Target, a DUF86 domain-containing protein from an unclassified Caldilineaceae bacterium: MSTNDDNVRLVAMGVYATKAIKILGTTGQDELEQNEMMQFALIKLVEIVGEAANCVSEQTRRRYGAIPWTDVIGMRHRLVHDYEAIDLGMVRATVVDDLPALIENLRAIVGEGVADLAFPRTGP

Starting minibinder: MTKKEIEEKIDEIASSFAERIKENPGNAEEIFEEFMDEISEDFEGEDVGELAFEKLLEYLFDL

The two are predicted to dock like this:
Amino acid sequence: MSTNDDNVRLVAMGVYATKAIKILGTTGQDELEQNEMMQFALIKLVEIVGEAANCVSEQTRRRYGAIPWTDVIGMRHRLVHDYEAIDLGMVRATVVDDLPALIENLRAIVGEGVADLAFPRTGP
Amino acid sequence: MTKKEIEEKIDEIASSFAERIKENPGNAEEIFEEFMDEISEDFEGEDVGELAFEKLLEYLFDL
Repeated sequence: MSTNDDNVRLVAMGVYATKAIKILGTTGQDELEQNEMMQFALIKLVEIVGEAANCVSEQTRRRYGAIPWTDVIGMRHRLVHDYEAIDLGMVRATVVDDLPALIENLRAIVGEGVADLAFPRTGP
Repeated sequence: MTKKEIEEKIDEIASSFAERIKENPGNAEEIFEEFMDEISEDFEGEDVGELAFEKLLEYLFDL
């Protein structure tokens, strides 16, 4: 269980969550349903965030318990209906509701010692 | 290869594949997999998957 590996995973979670928020922007549900490129990108980004979270060590997860690890890890599974169809409403809700809170928690953790891996194209 | 040379080559590949996705958005997943396969082959032994994906997104969206 390497703390250095955990920091990389934490940074990746924040980077890809930020990209998902920026890509979605102000796009509404109807517009998202008509934009297959955006649908693909957002789903992939949510999967990457969840996968990175799943790889964070149990020790680090306990240390940063303000992050809802089970919910974050499980995000990608909630994007799929019982018939394995993608739930675009859930995709949009995840990006709008869940990712901003995750980023705030991650910013507090990652701001020390890993700034050069932080969100290079994010605004102020 | 230097980091700059690697980044420039990835940028060229990402630009090309992003154009393909924009032209065929229903095939985005397939085209993305081809992109990542080409990156893996062209830069064997280099850890550039994240950089490549970031470049692709920059061309697909105004990031």

All structures and binding outcomes here come from computational prediction, and none has been measured.

## Step 1

The binder mutations P25->F, E50->H and F53->Y together seem, in the prediction, to hurt binding badly. In the starting design, loop residue P25 grazes target E36 and M37, while on helix 3, E50 grazes target Y16 and F53 rests against target K44, L45 and I48. The variant cannot be placed reliably. Burying a tyrosine hydroxyl may be costly, but any of the mutations could be responsible. The starting design remains the parent.

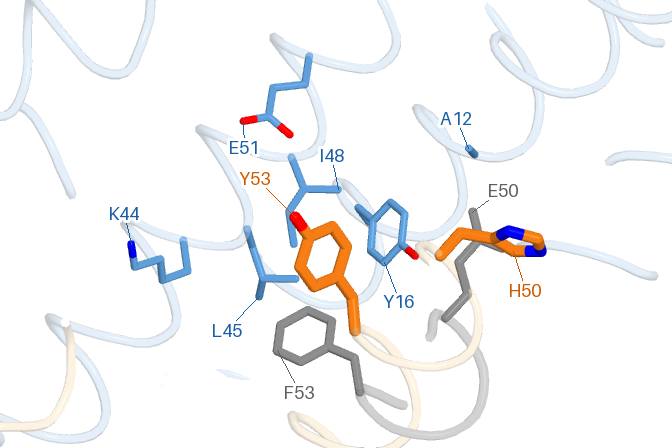
F53->Y and E50->H near target Y16, K44, L45 and I48, with old side chains gray, new ones orange and target residues blue. Throughout, dashed lines are the polar contacts of just the one model drawn; the discussion ignores those that don't recur across predictions.

## Step 2

E29->K, E50->L and E58->Y probably leave the binder holding the target more tightly, the model suggests. On helix 2, K29 keeps the contact with target F40. L50 now packs against target Y16, plausibly because leucine suits an aromatic face better than glutamate does. Position 58 makes no lasting contact either way, and binder F32 trades target K44 for M37. The credit cannot be divided, and all three mutations enter the parent.

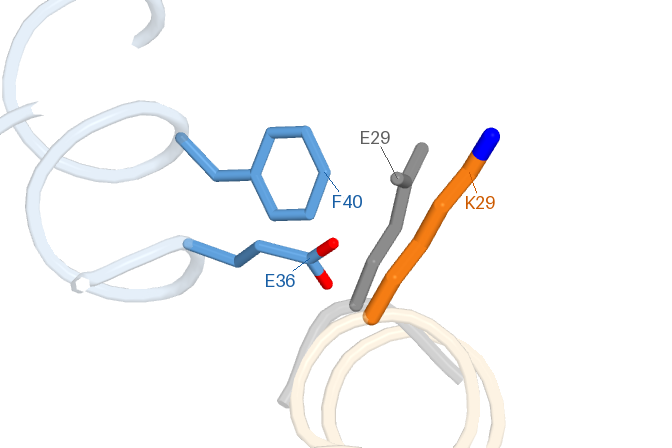
E29->K beside target E36 and F40, with the old binder overlaid on the new pose.

## Step 3

Engineered into the parent, L63->V is predicted to tighten binding. The C-terminal leucine lies against target K19, K22 and I23. Valine stays against K22 and I23, and its backbone forms a hydrogen bond to K19. The shorter side chain may let the chain end settle more comfortably. V63 is carried forward.

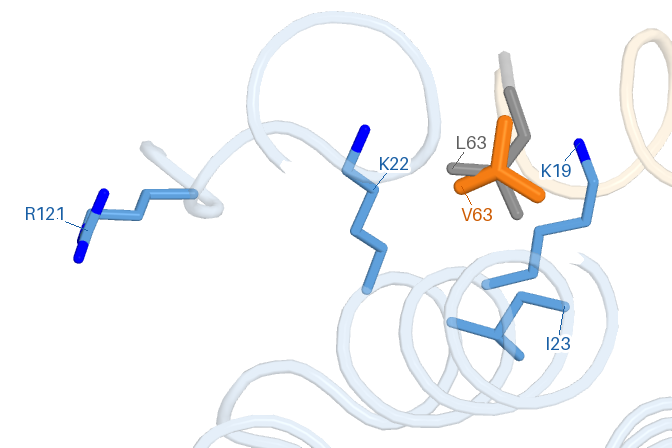
L63->V with target K19, K22 and I23.

## Step 4

For F61->H, the predicted binding outlook is strongly negative. On helix 3, F61 sits among target I23, M37, M38 and A41, and with histidine no dependable complex emerges. A smaller, polar ring is probably a poor match for such a greasy pocket. The parent keeps F61.

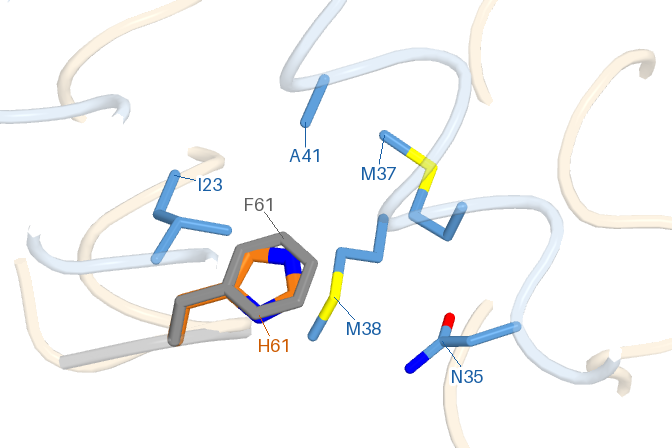
F61->H among target I23, M37, M38 and A41.

## Step 5

K29->L with F61->H appears to damage modelled binding severely. K29 only brushes target F40 and E84 in this parent model, whereas F61 fills its pocket. The variant has no trustworthy placement. Since F61->H does this alone, we learn only that L29 does not rescue it. Both are dropped.

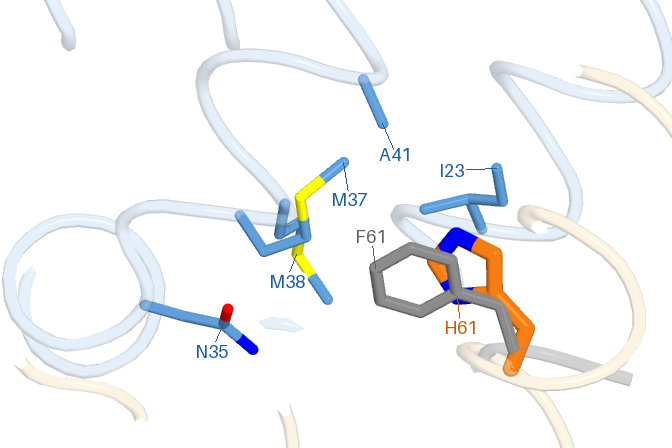
F61->H near target I23, M37, M38 and A41, overlaid on the parent's pose.

## Step 6

With D11->S and A28->V, the binder is expected to bind more tightly. Position 11, on helix 1, has no steady contact before or after. On helix 2, A28 touches target M37, while V28 also reaches E36 and F40, and binder F32 regains target K44. Valine's extra methyl groups plausibly fill spare room, although a contribution from S11 cannot be excluded. Both join the parent.

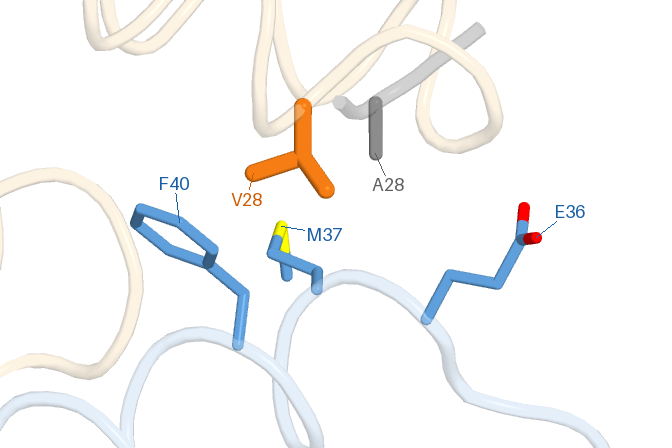
A28->V against target E36, M37 and F40.

## Step 7

Introducing F61->P loosens predicted binding drastically. The ring that lies against target I23, M37, M38 and A41 is gone, and the model finds no convincing arrangement. Proline probably leaves the pocket unfilled and, lacking a backbone NH, may also distort the end of helix 3. The parent is unchanged.

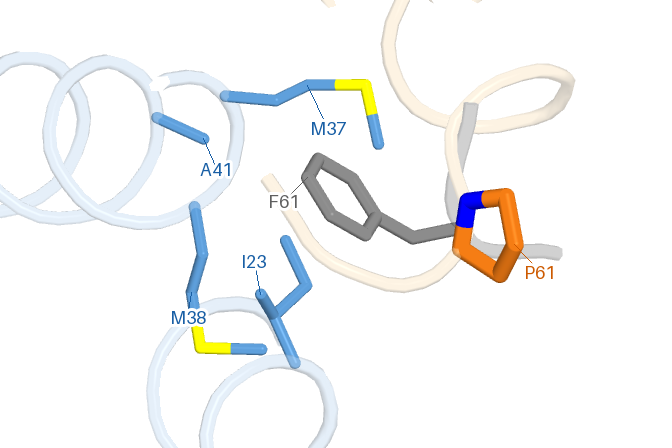
F61->P near target I23, M37, M38 and A41, overlaid on the parent's pose.

## Step 8

G26->H, F53->L and F61->Q have a very poor computed outlook. In the parent, the backbone of loop residue G26 hydrogen-bonds to target E36, F53 covers target K44, L45 and I48, and F61 occupies its pocket. The variant cannot be positioned with confidence. Polar Q61 is the natural suspect given step 4, though it is not tested alone. None is kept.

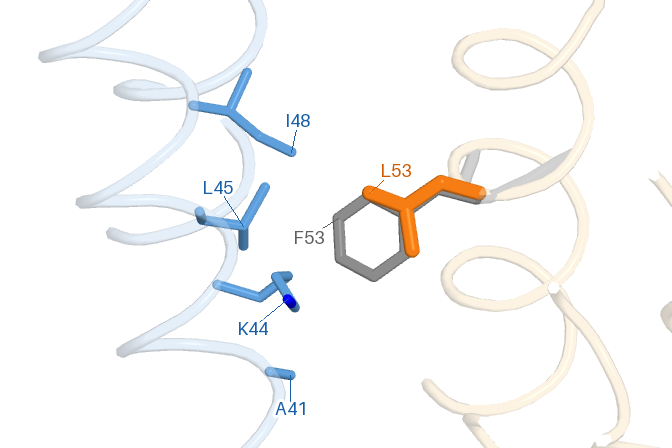
F53->L near target K44, L45 and I48, overlaid on the parent's pose.

## Step 9

E33->R seems not to matter for predicted binding. Neither side chain at this helix 2 position engages the target steadily, which probably explains why even a charge reversal passes unnoticed. The parent keeps E33.

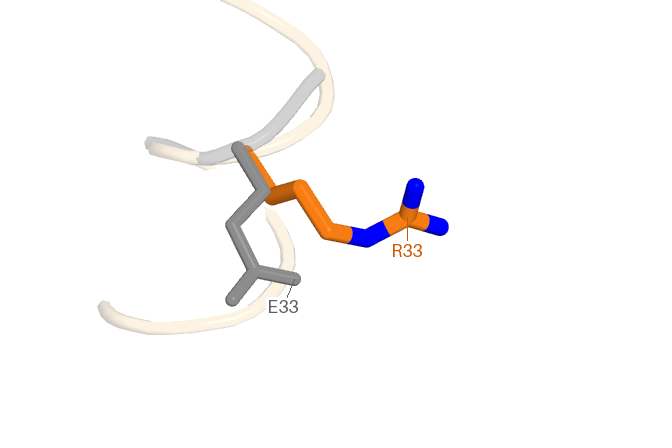
E33->R, with no target residue close enough to draw.

## Step 10

K29->E, F32->W and L57->R are expected to leave binding much weaker. In the parent, K29 leans on target F40, F32 on target F40 and K44, and L57, on helix 3, on target I23 and L45. No reliable complex is found for the variant. The starting design accommodates E29, so suspicion falls on bulky W32 or on R57, which brings a charge to a hydrophobic patch. All are discarded.

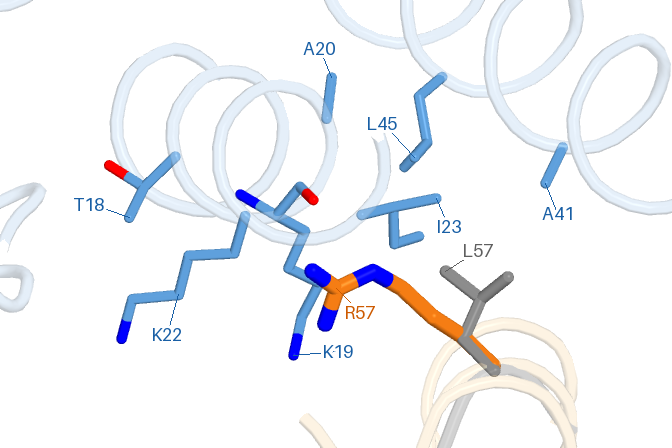
L57->R near target K19, I23 and L45, overlaid on the parent's pose.

## Step 11

Placed in the parent, E38->Q preserves modelled binding. This helix 2 position has no persistent target contact as either acid or amide, so its charge apparently matters little. The mutation is not adopted.

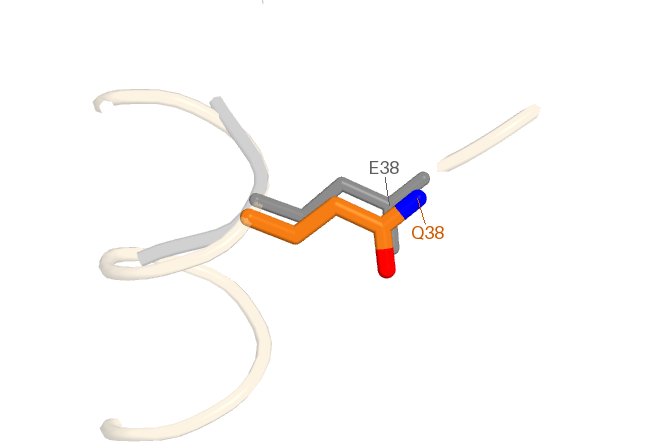
E38->Q, with no target residue near enough to show.

## Step 12

For F32->M with F53->L, the predicted outlook is sharply negative. M32 keeps target F40 but loses K44, and L53 keeps target I48 but loses K44 and L45. Removing both rings at once may leave this stretch of target helix too thinly covered. The parent stands.

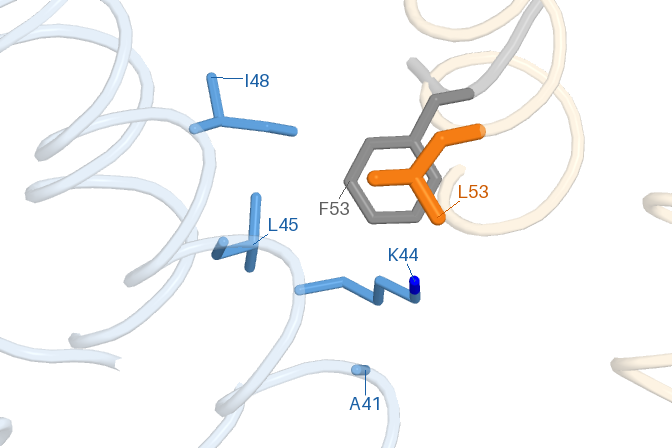
F53->L beside target K44, L45 and I48.

## Step 13

K29->I with F61->W seems to hurt predicted binding. W61 meets the same target residues as F61: I23, M37, M38 and A41. I29 gives up target F40 and only skims E36, and binder V28 also loses F40. The cost could come from that lost packing or from tryptophan crowding the pocket. Neither mutation is retained.

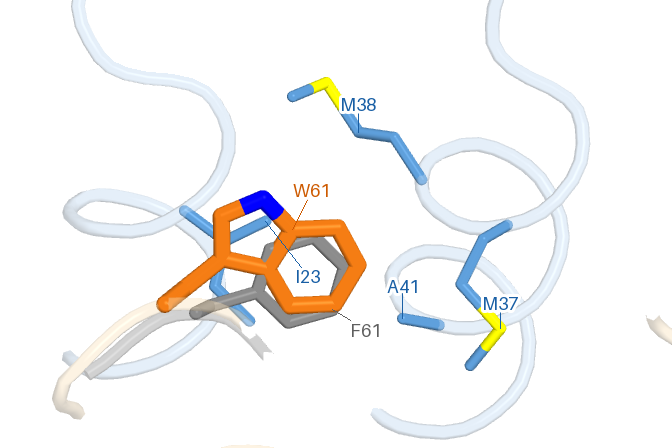
F61->W among target I23, M37, M38 and A41.

## Step 14

G26->N and F32->Y probably leave modelled binding about as tight as before. N26 rests against target E36 in place of glycine's backbone hydrogen bond, so that bond looks replaceable. Y32 keeps target F40 and K44, suggesting there is room for a hydroxyl. The parent stays as it is.

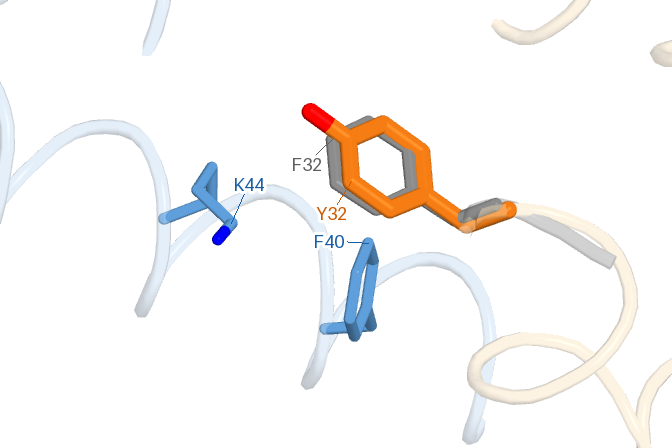
F32->Y against target F40 and K44.

## Step 15

Combining F32->Y with F53->L maintains predicted binding. Y32 holds target F40 and K44, while L53 holds target K44 and I48 but loses L45. This variant differs from that of step 12 only at position 32, so alongside L53, tyrosine does far better than methionine. A flat ring may support the packing better than a flexible chain. With no gain, the parent is retained.

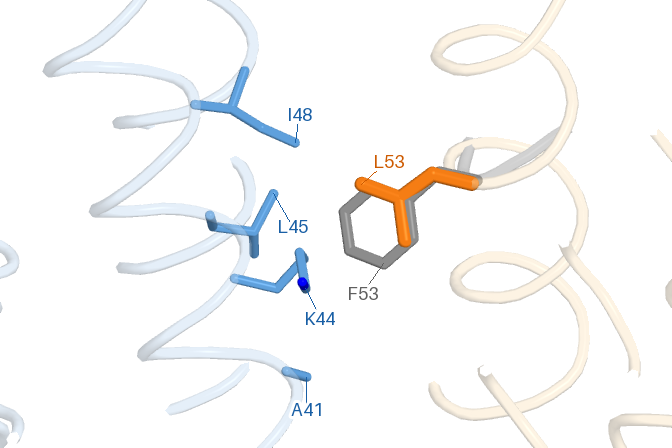
F53->L next to target K44, L45 and I48.

## Step 16

The computed outlook for F32->H with E44->P is positive. H32 keeps a ring against target F40 but loses K44. Binder position 44, in a loop, makes no steady contact as either residue. The contacts do not explain the gain. Proline might stiffen the loop, but the two effects are not separated. Both enter the parent.

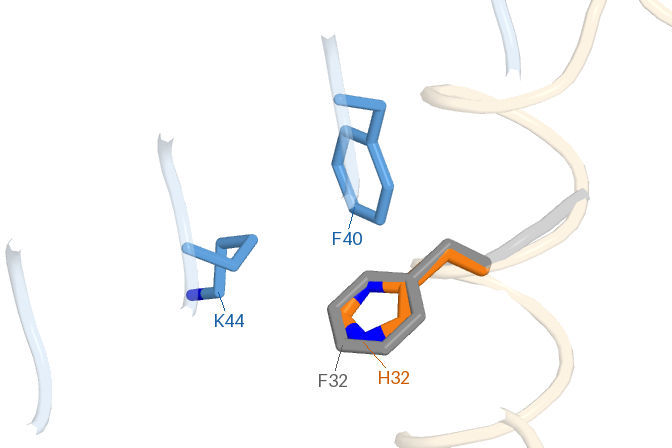
F32->H beside target F40 and K44.

## Step 17

P25->V with F61->V appears very harmful to predicted binding. In the parent, P25 lies against target M37 and F61 fills the pocket next to it. The variant has no credible docked position. Valine is hydrophobic but probably too short to replace the ring, and losing proline may also loosen the loop. Neither is kept.

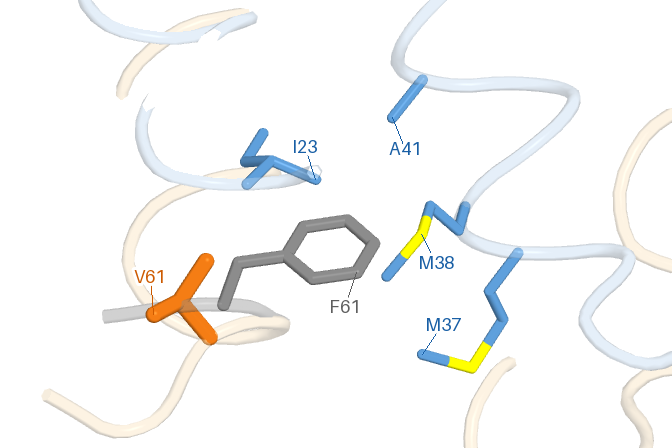
F61->V near target I23, M37, M38 and A41, overlaid on the parent's pose.

## What the target wants

The best design comes from step 16 and carries D11->S, A28->V, E29->K, F32->H, E44->P, E50->L, E58->Y and L63->V. Its interface is modelled with confidence, and it is predicted to bind far better than the start.

Final sequence: MTKKEIEEKISEIASSFAERIKENPGNVKEIHEEFMDEISEDFPGEDVGLLAFEKLLYYLFDV

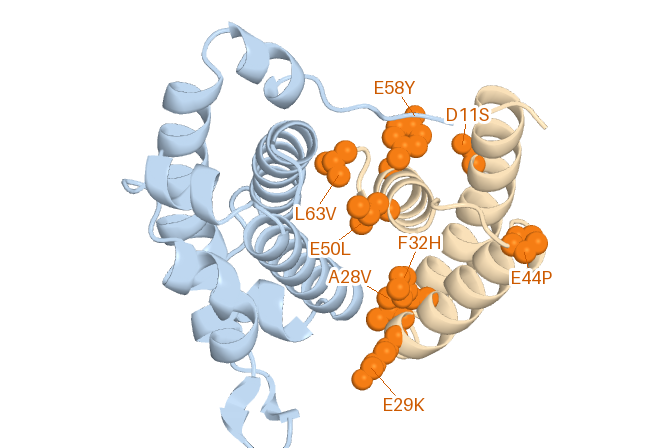
The final complex, with the target pale blue, the binder pale orange and side chains that differ from the start as orange spheres.

The predictions favor a hydrophobic face on binder helix 3. Above all, they favor F61 in the pocket of target I23, M37, M38 and A41, since every variant that replaces it fares worse. L57 covers target I23 and L45, and F53 covers target K44, L45 and I48, with leucine tolerated at 53 alongside Y32. L50 and E54 meet target Y16, the latter through a hydrogen bond. At the C-terminus, valine is preferred to leucine against target K19, K22 and I23.

Around target M37 and F40, the favored designs offer nonpolar contacts from I21, P25, V28 and L60, a lysine at 29, and a modest ring at 32, whether phenylalanine, tyrosine or histidine. The G26 backbone bonds to target E36, though asparagine is tolerated there.

The predictions argue against polar, small or helix-breaking residues at 61, against removing the rings at 32 and 53 together and, less certainly, against a charge at 57. Changing the charge at 33 or 38, away from the interface, brings no predicted gain.